Target, a HicB family protein from Paenibacillus: MAVKHRIKCDGSEVMVREEEGSYILSIQASSNPLGFGSLLEAFPNQDEAVRAAEKFCMMLAVAKERGYYLENGYFVKPEKERIPVNVCLQQDELTEESWIIRLERV

Starting nanobody (both chains numbered sequentially): QVQLVESGGGLVQAGGSLRLSCAASGFTDSIARMAWFRRAPGKEREFVAAIFLGGGRTFYTDSVKGRFTISRDHAKNTVSLQMNSLRPEDTAVYYCATLNYDQAQYYWGQGTRVTVSA

Co-folded model of the target and the binder:
């Protein structure tokens, strides 16, 4: 149960924490540093988790500019389909451009 | 909060099969995935397999690929682990675990023992 990586992302903090050989990617508000945060995804190794943390930071910044917020592992915006974070993090070819297209899809 | 009950463990000869089951109850609203881990005598607990409850995507550790299959019953928060072509090195206590969206830590069952004899 050790924090292996930490990134400040747009007013929140994204962490990679090891538990039982699993690398858990989570996010929490800076105001609650003692919690485990909300789950984003879990990975079998640290390198994958760290790359996913960096990808997530881009995704979060872009989504918030377009009125999305996070709720229990989903990007959410009124009158829009919810977008599962874990599915997007598993897409190796996701770019900022393709992410913007996904967020603006009707 | 979440209660996990494993079943299906037992003694089996090498080459045989067992099916483990795990039922989740209690406050299950935010369960994101269910997983199996195992702990062999004298070793640390290791990941075996997982399934996402929302999308059904599965993951396996390399040593069990092609032999073990994780599946879920969509009508219940229940997952199973079908274990085929069992080997003595698969002998362990098998634990069911969940990861929840609202707290990013594992919740654990009590474990079920699997013994594979030569």
């Amino acid at each position: 149960m050790a924090v292996k990586h930490r990134i400040k992302c747009d007013g929140s903090e994204v962490m990679v924490r090891e538990e039982e050989g699993s690398y858990i990617l989570s996010i929490q508000a800076s105001s609650n540093p003692l919690g485990f945060g909300s789950l984003l995804e879990a990975f079998p190794n640290q390198d994958e988790a760290v790359r996913a943390a960096e990808k997530f930071c881009m995704m979060l910044a872009v989504a918030k500019e377009r009125g999305y917020y996070l709720e229990n592992g989903y990007f959410v915006k009124p009158e829009k389909e919810r977008i599962p974070v874990n599915v997007c993090l598993q897409q190796d070819e996701l770019t900022e451009e393709s992410w913007i297209i996904r967020l603006e899809r009707v | 909060q979440v209660q996990l009950v494993e079943s299906g463990g037992g003694l089996v000869q090498a080459g045989g099969s067992l099916r483990l089951s795990c039922a989740a109850s209690g406050f299950t609203d935010s369960i994101a995935r269910m997983a199996w881990f195992r702990r062999a005598p004298g070793k640390e607990r290791e990941f075996v397999a997982a399934i996402f409850l929302g999308g059904g995507r599965t993951f396996y550790t390399d040593s069990v690929k092609g032999r073990f299959t994780i599946s879920r019953d969509h009508a219940k928060n229940t997952v199973s682990l079908q274990m085929n072509s069992l080997r003595p090195e698969d002998t362990a206590v098998y634990y069911c675990a969940t990861l929840n969206y609202d707290q990013a830590q594992y919740y654990w069952g009590q474990g079920t023992r699997v013994t594979v004899s030569a």

All structures and binding effects described here came from computation rather than experiment.

## L99D/Y101D

In simulations of the complex, the L99D/Y101D mutant was predicted to bind less favorably than the starting design, which remained the template for further substitutions. In the binder's CDR3, Leu99 had rested against target Leu39, while Tyr101 had made a backbone-to-backbone hydrogen bond with that leucine and lain against target Asn72 and Gly73. The mutant could not be placed reliably, but two short, charged side chains were probably poor replacements for these largely nonpolar ones.

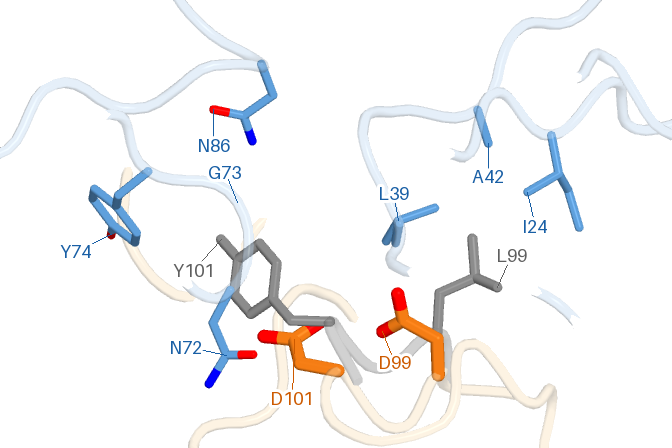
L99D/Y101D laid onto the template's pose, with old side chains in gray, new ones in orange and target residues, including Leu39, Asn72 and Gly73, in blue. In every panel, a dashed line is a polar contact in that particular model; the discussion ignores those that don't recur across predictions.

## F52Y

Predicted affinity after F52Y was essentially unchanged, and the template was kept. Phe52, in CDR2, had contacted target Glu41 and Asn86. Tyrosine preserves the aromatic ring, which may explain the tolerance, but the pose was too uncertain to show what its hydroxyl did.

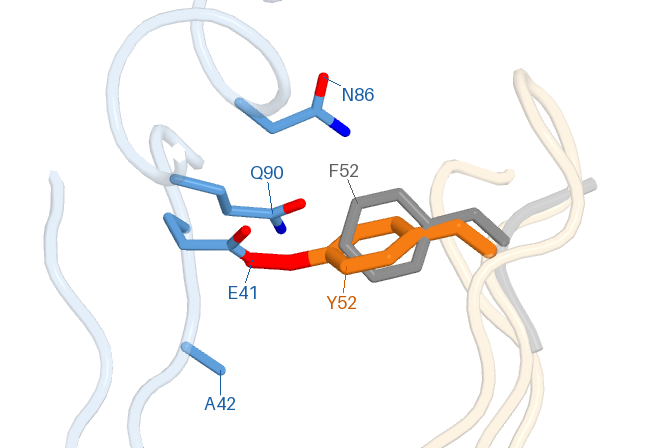
F52Y beside target Glu41, Ala42, Asn86 and Gln90.

## L99F/D102R

The L99F/D102R mutant's computed affinity appeared lower than the template's. Binder Leu99 had touched target Leu39, whereas Asp102, also in CDR3, had only grazed target Gly37 and Asn72. No dependable pose emerged, so the loss could have come from the bulkier ring, the reversed charge or both.

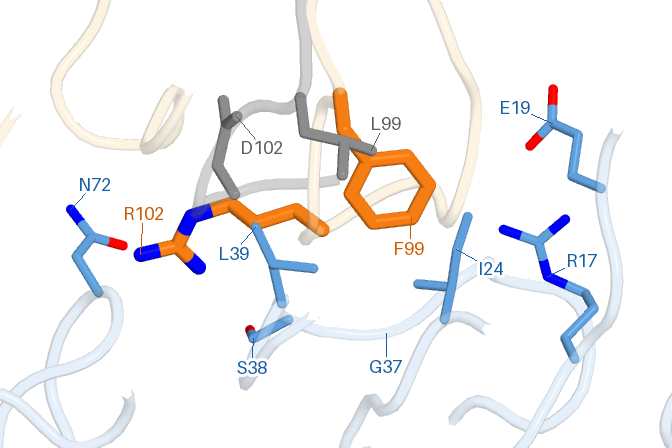
L99F/D102R superimposed on the template's pose near target Gly37, Leu39 and Asn72.

## Y106G

When modelled with the target, Y106G was predicted to bind less favorably than the template. Tyr106 of CDR3 had lain across target Glu19, Ser22 and Ile24, hydrogen bonding to Ser22 and, through its backbone, to Glu19. The mutant's placement was uncertain, but glycine presumably gave up this packing and loosened the loop.

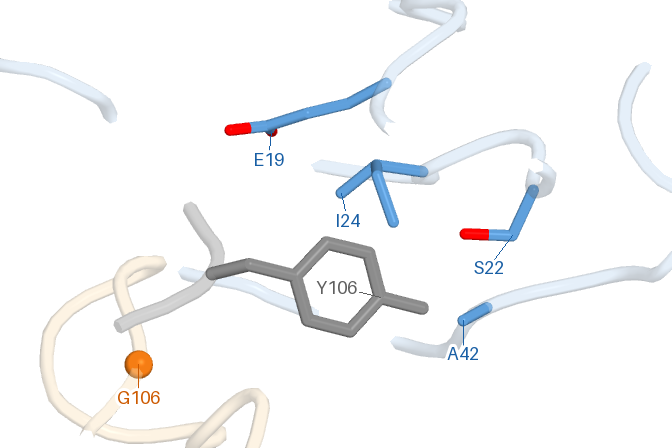
Y106G with target Glu19, Ser22 and Ile24.

## A104F/Q105D

Expected affinity after A104F/Q105D was reduced. In the template's CDR3, Ala104 had sat against target Leu39, its backbone hydrogen bonded to target Arg17 and Gly37, and Gln105 had leaned on target Phe36. A large ring might have crowded this close fit, or aspartate might have been repelled by nearby target Glu19. There was no trustworthy pose to support either explanation.

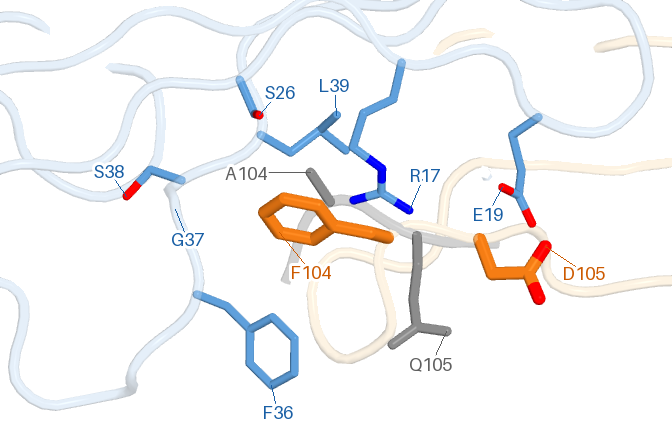
A104F/Q105D among target Arg17, Glu19, Phe36, Gly37 and Leu39.

## A104P/Q105S

The A104P/Q105S mutant seemed to match the template in predicted affinity and was not carried forward. Binder Pro104 kept the backbone hydrogen bond to target Arg17 and nestled against target Ser26, Gly37 and Leu39. It lost the bond to Gly37, as expected of a residue without an amide hydrogen. Binder Ser105 exchanged contact with target Phe36 for a hydrogen bond to target Glu19, so gains and losses may have cancelled.

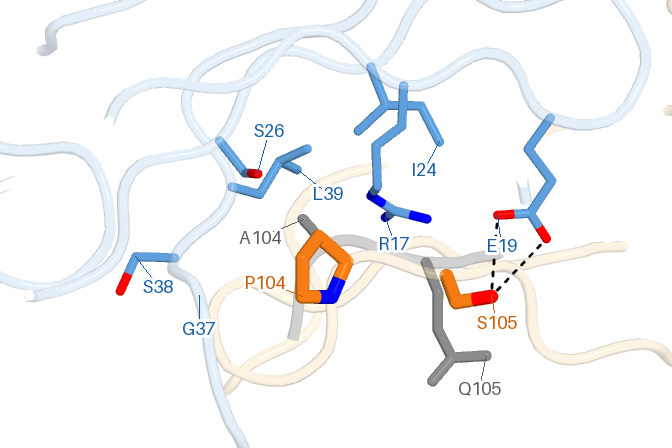
A104P/Q105S with target Arg17, Glu19, Ser26, Gly37 and Leu39.

## Q105R

In simulations, Q105R was predicted to bind far more favorably than the template and replaced it. Arg105 lay against target Phe36 as the glutamine had, while binder Arg33 lost a hydrogen bond to the backbone of target Ala42. These contacts did not explain so large a gain. Arginine may have suited the aromatic ring better through a cation–π interaction, or complemented nearby target Glu19.

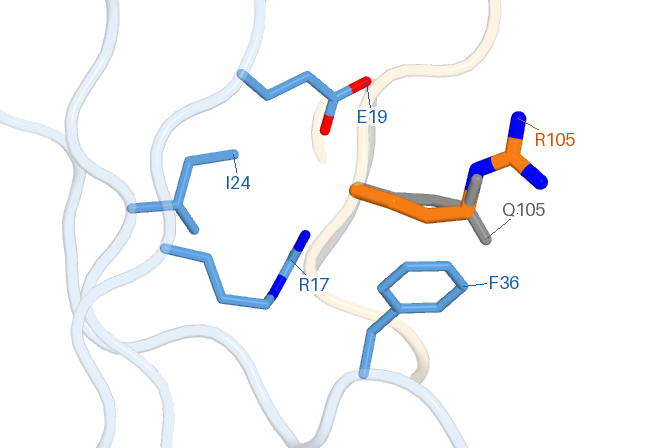
Q105R near target Arg17, Glu19 and Phe36.

## Y101T

Computed affinity after Y101T was sharply reduced relative to the new template. Binder Tyr101 had covered target Asn72 and Gly73 while pairing with the backbone of target Leu39. The mutant gave no reliable pose, but a short, branched threonine was unlikely to reach the surface that the ring had covered.

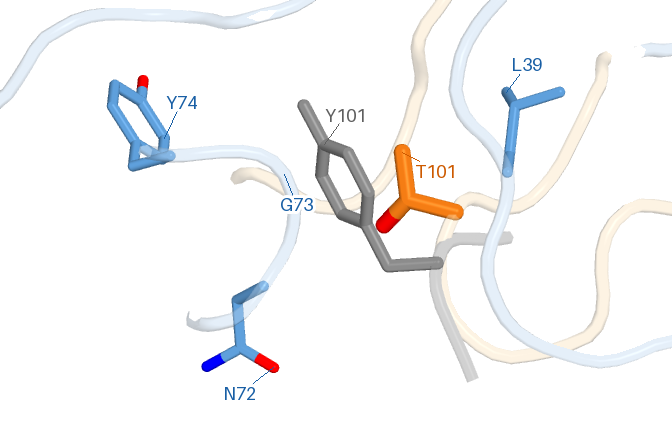
Y101T beside target Leu39, Asn72, Gly73 and Tyr74.

## Q103N/R105L

The Q103N/R105L mutant's modelled affinity looked far lower than the template's. In CDR3, Gln103 had hydrogen bonded to the backbone of target Phe36, and Arg105 had rested on the same residue. Losing the favorable arginine was a likely cause, although the shorter asparagine might also have missed its hydrogen bond. The mutant's own contacts could not be established.

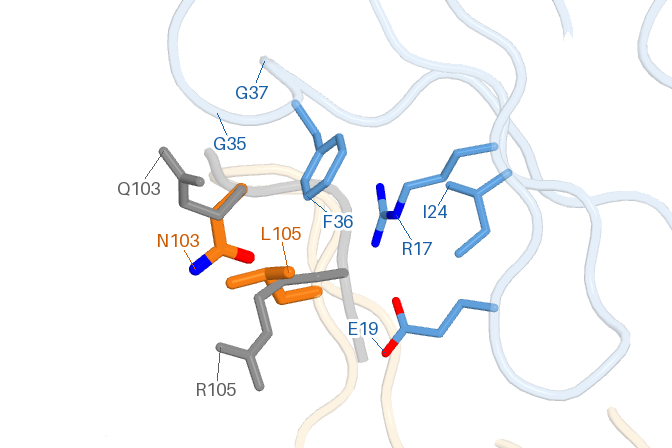
Q103N/R105L with target Glu19, Gly35, Phe36 and Gly37.

## N100I/Y101F

In the simulated complex, N100I/Y101F was computed to bind less favorably than the template. Binder position 100 only brushed target Leu39 with either side chain, and Phe101 retained the tyrosine's contacts with target Leu39, Asn72 and Gly73. The contacts therefore left the decline unexplained, and neither substitution could be singled out.

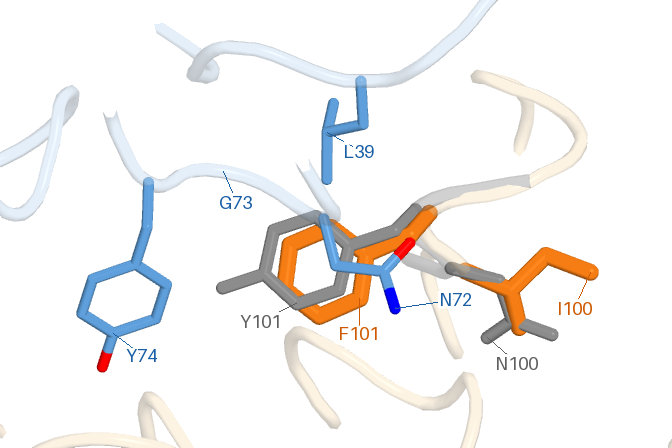
N100I/Y101F next to target Leu39, Asn72 and Gly73.

## R33V/Y101S

Predicted affinity fell after R33V/Y101S. Arg33, in CDR1, had formed a salt bridge with target Glu41, whereas Val33 scarcely reached target Leu39. Binder Ser101 kept the backbone bond to Leu39 but no longer covered target Asn72 and Gly73. New contacts from binder Phe59 to target Pro44 and from binder Leu99 to target Ile24 evidently did not compensate. Given the result for Y101T, the missing ring was a plausible cause.

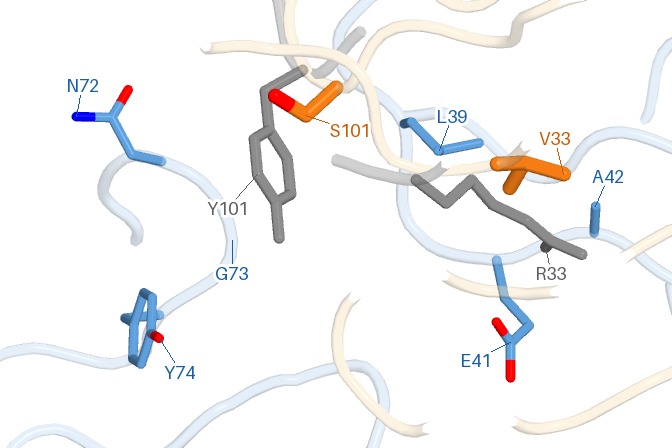
R33V/Y101S with target Leu39, Glu41, Asn72 and Gly73.

## F52Y/G54M

The F52Y/G54M mutant's computed affinity appeared higher than the template's, and both CDR2 substitutions were carried forward alongside Q105R. Tyr52 stayed against target Glu41 and Asn86 and added a hydrogen bond to Glu41. Met54 reached target Tyr74, where glycine had made no lasting contact. Methionine's flexible, sulfur-containing chain suits aromatic surfaces, and F52Y alone had been neutral earlier, so Met54 probably contributed, perhaps together with the tyrosine.

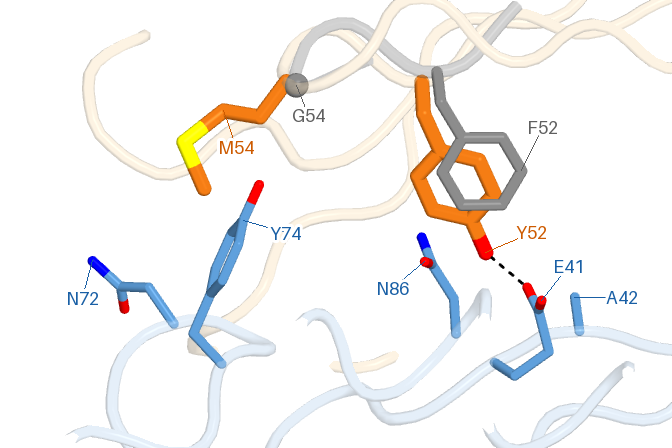
F52Y/G54M near target Glu41, Tyr74 and Asn86.

## Y52F

In simulations, the Y52F reversion was predicted to bind less favorably than the template, so Tyr52 stayed. Phe52 still touched target Glu41 but lacked the hydrogen bond to it and the contact with target Asn86. Elsewhere, binder Met54 gained contact with target Pro84, and binder Gln103 lost its bond to target Phe36. The hydroxyl thus seemed useful in this background.

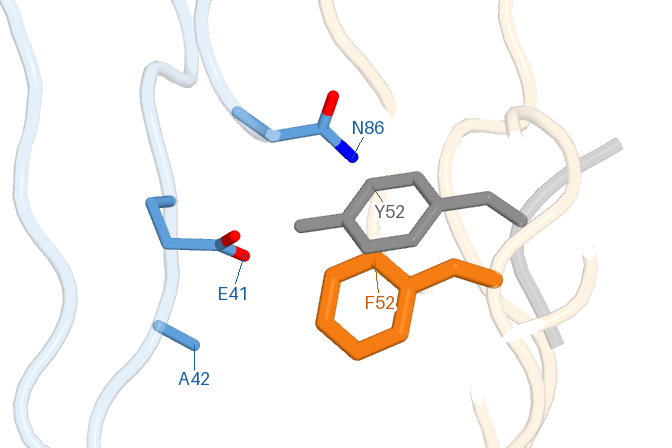
Y52F beside target Glu41, Ala42 and Asn86.

## Y101L

Expected affinity after Y101L was reduced. Binder Leu101 preserved the backbone bond with target Leu39 and the contact with target Asn72, but not the contact with Gly73. Hydrophobicity alone was apparently insufficient, perhaps because a flat ring lies against glycine better than a branched chain does.

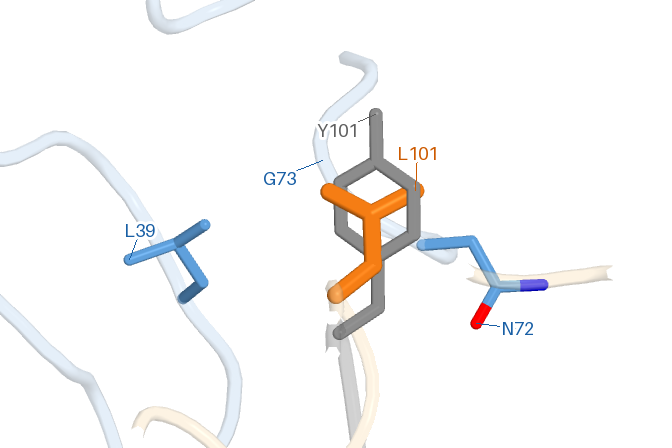
Y101L with target Leu39, Asn72 and Gly73.

## Y106F

The Y106F mutant's predicted affinity seemed about equal to the template's, and Tyr106 was retained. Binder Phe106 still spanned target Glu19, Ser22 and Ile24 and kept its backbone bond to Glu19. The hydrogen bond to Ser22 disappeared, as did the salt bridge between binder Arg33 and target Glu41. Together with Y106G, this suggested that the ring mattered more than its hydroxyl.

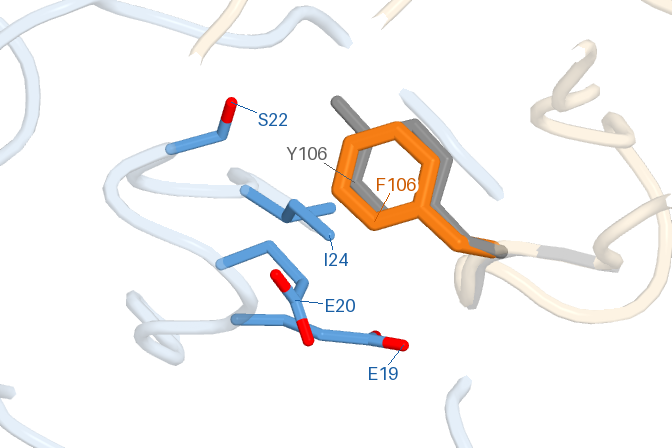
Y106F among target Glu19, Glu20, Ser22 and Ile24.

## R33A/Y52F

Modelled in complex with the target, R33A/Y52F was expected to bind more favorably than the template and took its place. Binder Ala33 gave up the salt bridge to target Glu41 and made no persistent contact. Binder Phe52 lay against target Glu41 and Ala42 without the tyrosine's hydrogen bond, and binder Gln103 lost its bond to target Phe36.

The framework, however, gained contacts: Phe37 met target Glu20, and Phe47 paired with the backbone of Glu20 and touched target Gly21. Because Y52F alone had been unfavorable on the same template, the gain pointed to R33A. Removing the long arginine may have let the framework settle closer to the target.

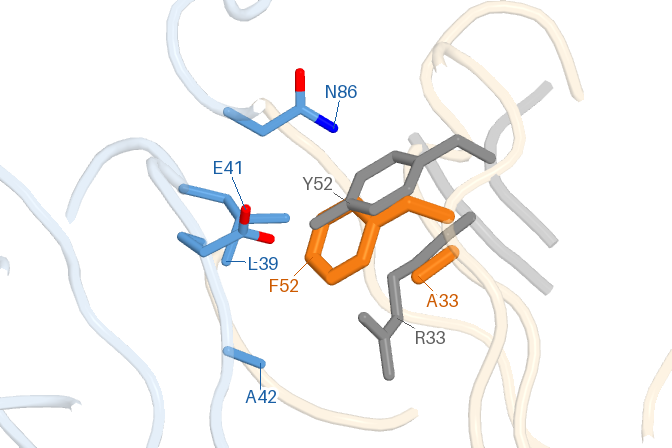
R33A/Y52F with target Leu39, Glu41, Ala42 and Asn86.

## R57H/L99M

Computed affinity after R57H/L99M was greatly reduced, and the template stood. Arg57, in CDR2, had formed a salt bridge with target Glu41, hydrogen bonded to the backbone of target Ala42 and touched target Gln90. Binder Leu99 had fitted against target Ile24 and Leu39. A shorter, mostly neutral histidine was unlikely to reproduce the arginine's interactions, but the mutant's pose was unresolved and methionine may have shared the blame.

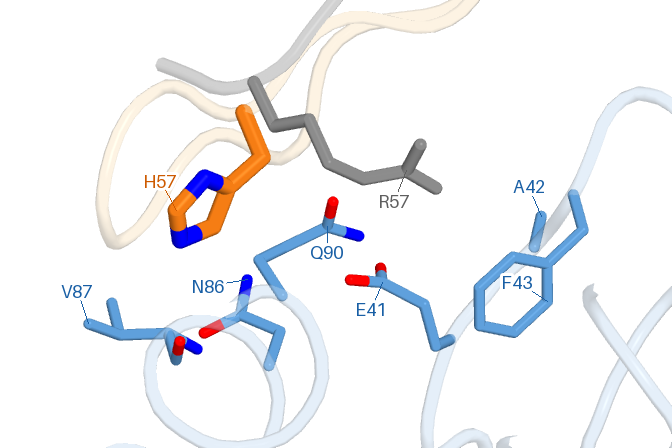
R57H near target Glu41, Ala42 and Gln90.

## What the predictions favored

The best design overall was the R33A/Y52F mutant, which differed from the start by R33A/G54M/Q105R and was predicted to bind far more favorably than the starting nanobody.

Its sequence: QVQLVESGGGLVQAGGSLRLSCAASGFTDSIAAMAWFRRAPGKEREFVAAIFLMGGRTFYTDSVKGRFTISRDHAKNTVSLQMNSLRPEDTAVYYCATLNYDQARYYWGQGTRVTVSA

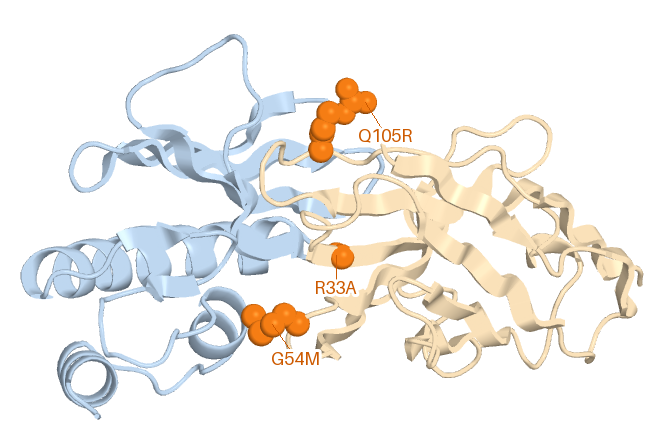
The whole final complex, with the target in pale blue, the binder in pale orange and the R33A/G54M/Q105R side chains as orange spheres.

In CDR3, the predictions favored backbone hydrogen bonds from positions 101 and 104 to target Leu39 and Gly37, supported by well-fitted side chains. These were tyrosine at 101 over target Asn72 and Gly73, arginine at 105 on target Phe36, and either tyrosine or phenylalanine at 106 across target Glu19, Ser22 and Ile24. Leucine at 99 and a compact residue at 104 also appeared suitable, although both positions were only varied alongside others.

In CDR2, the favored design placed aromatic rings at 52 and 59 along target Glu41 to Pro44, methionine at 54 against target Tyr74 and Pro84, and arginine at 57 on target Glu41. With phenylalanine at 52, alanine was preferred to arginine at CDR1 position 33. Framework Phe37, Arg45, Phe47 and Trp108 completed the interface around target Glu20, with Arg45 supplying a salt bridge.

The predictions disfavored removing the ring at binder position 101 or 106, as well as the paired substitutions that put aspartate at CDR3 contact sites or replaced Arg57 or Arg105.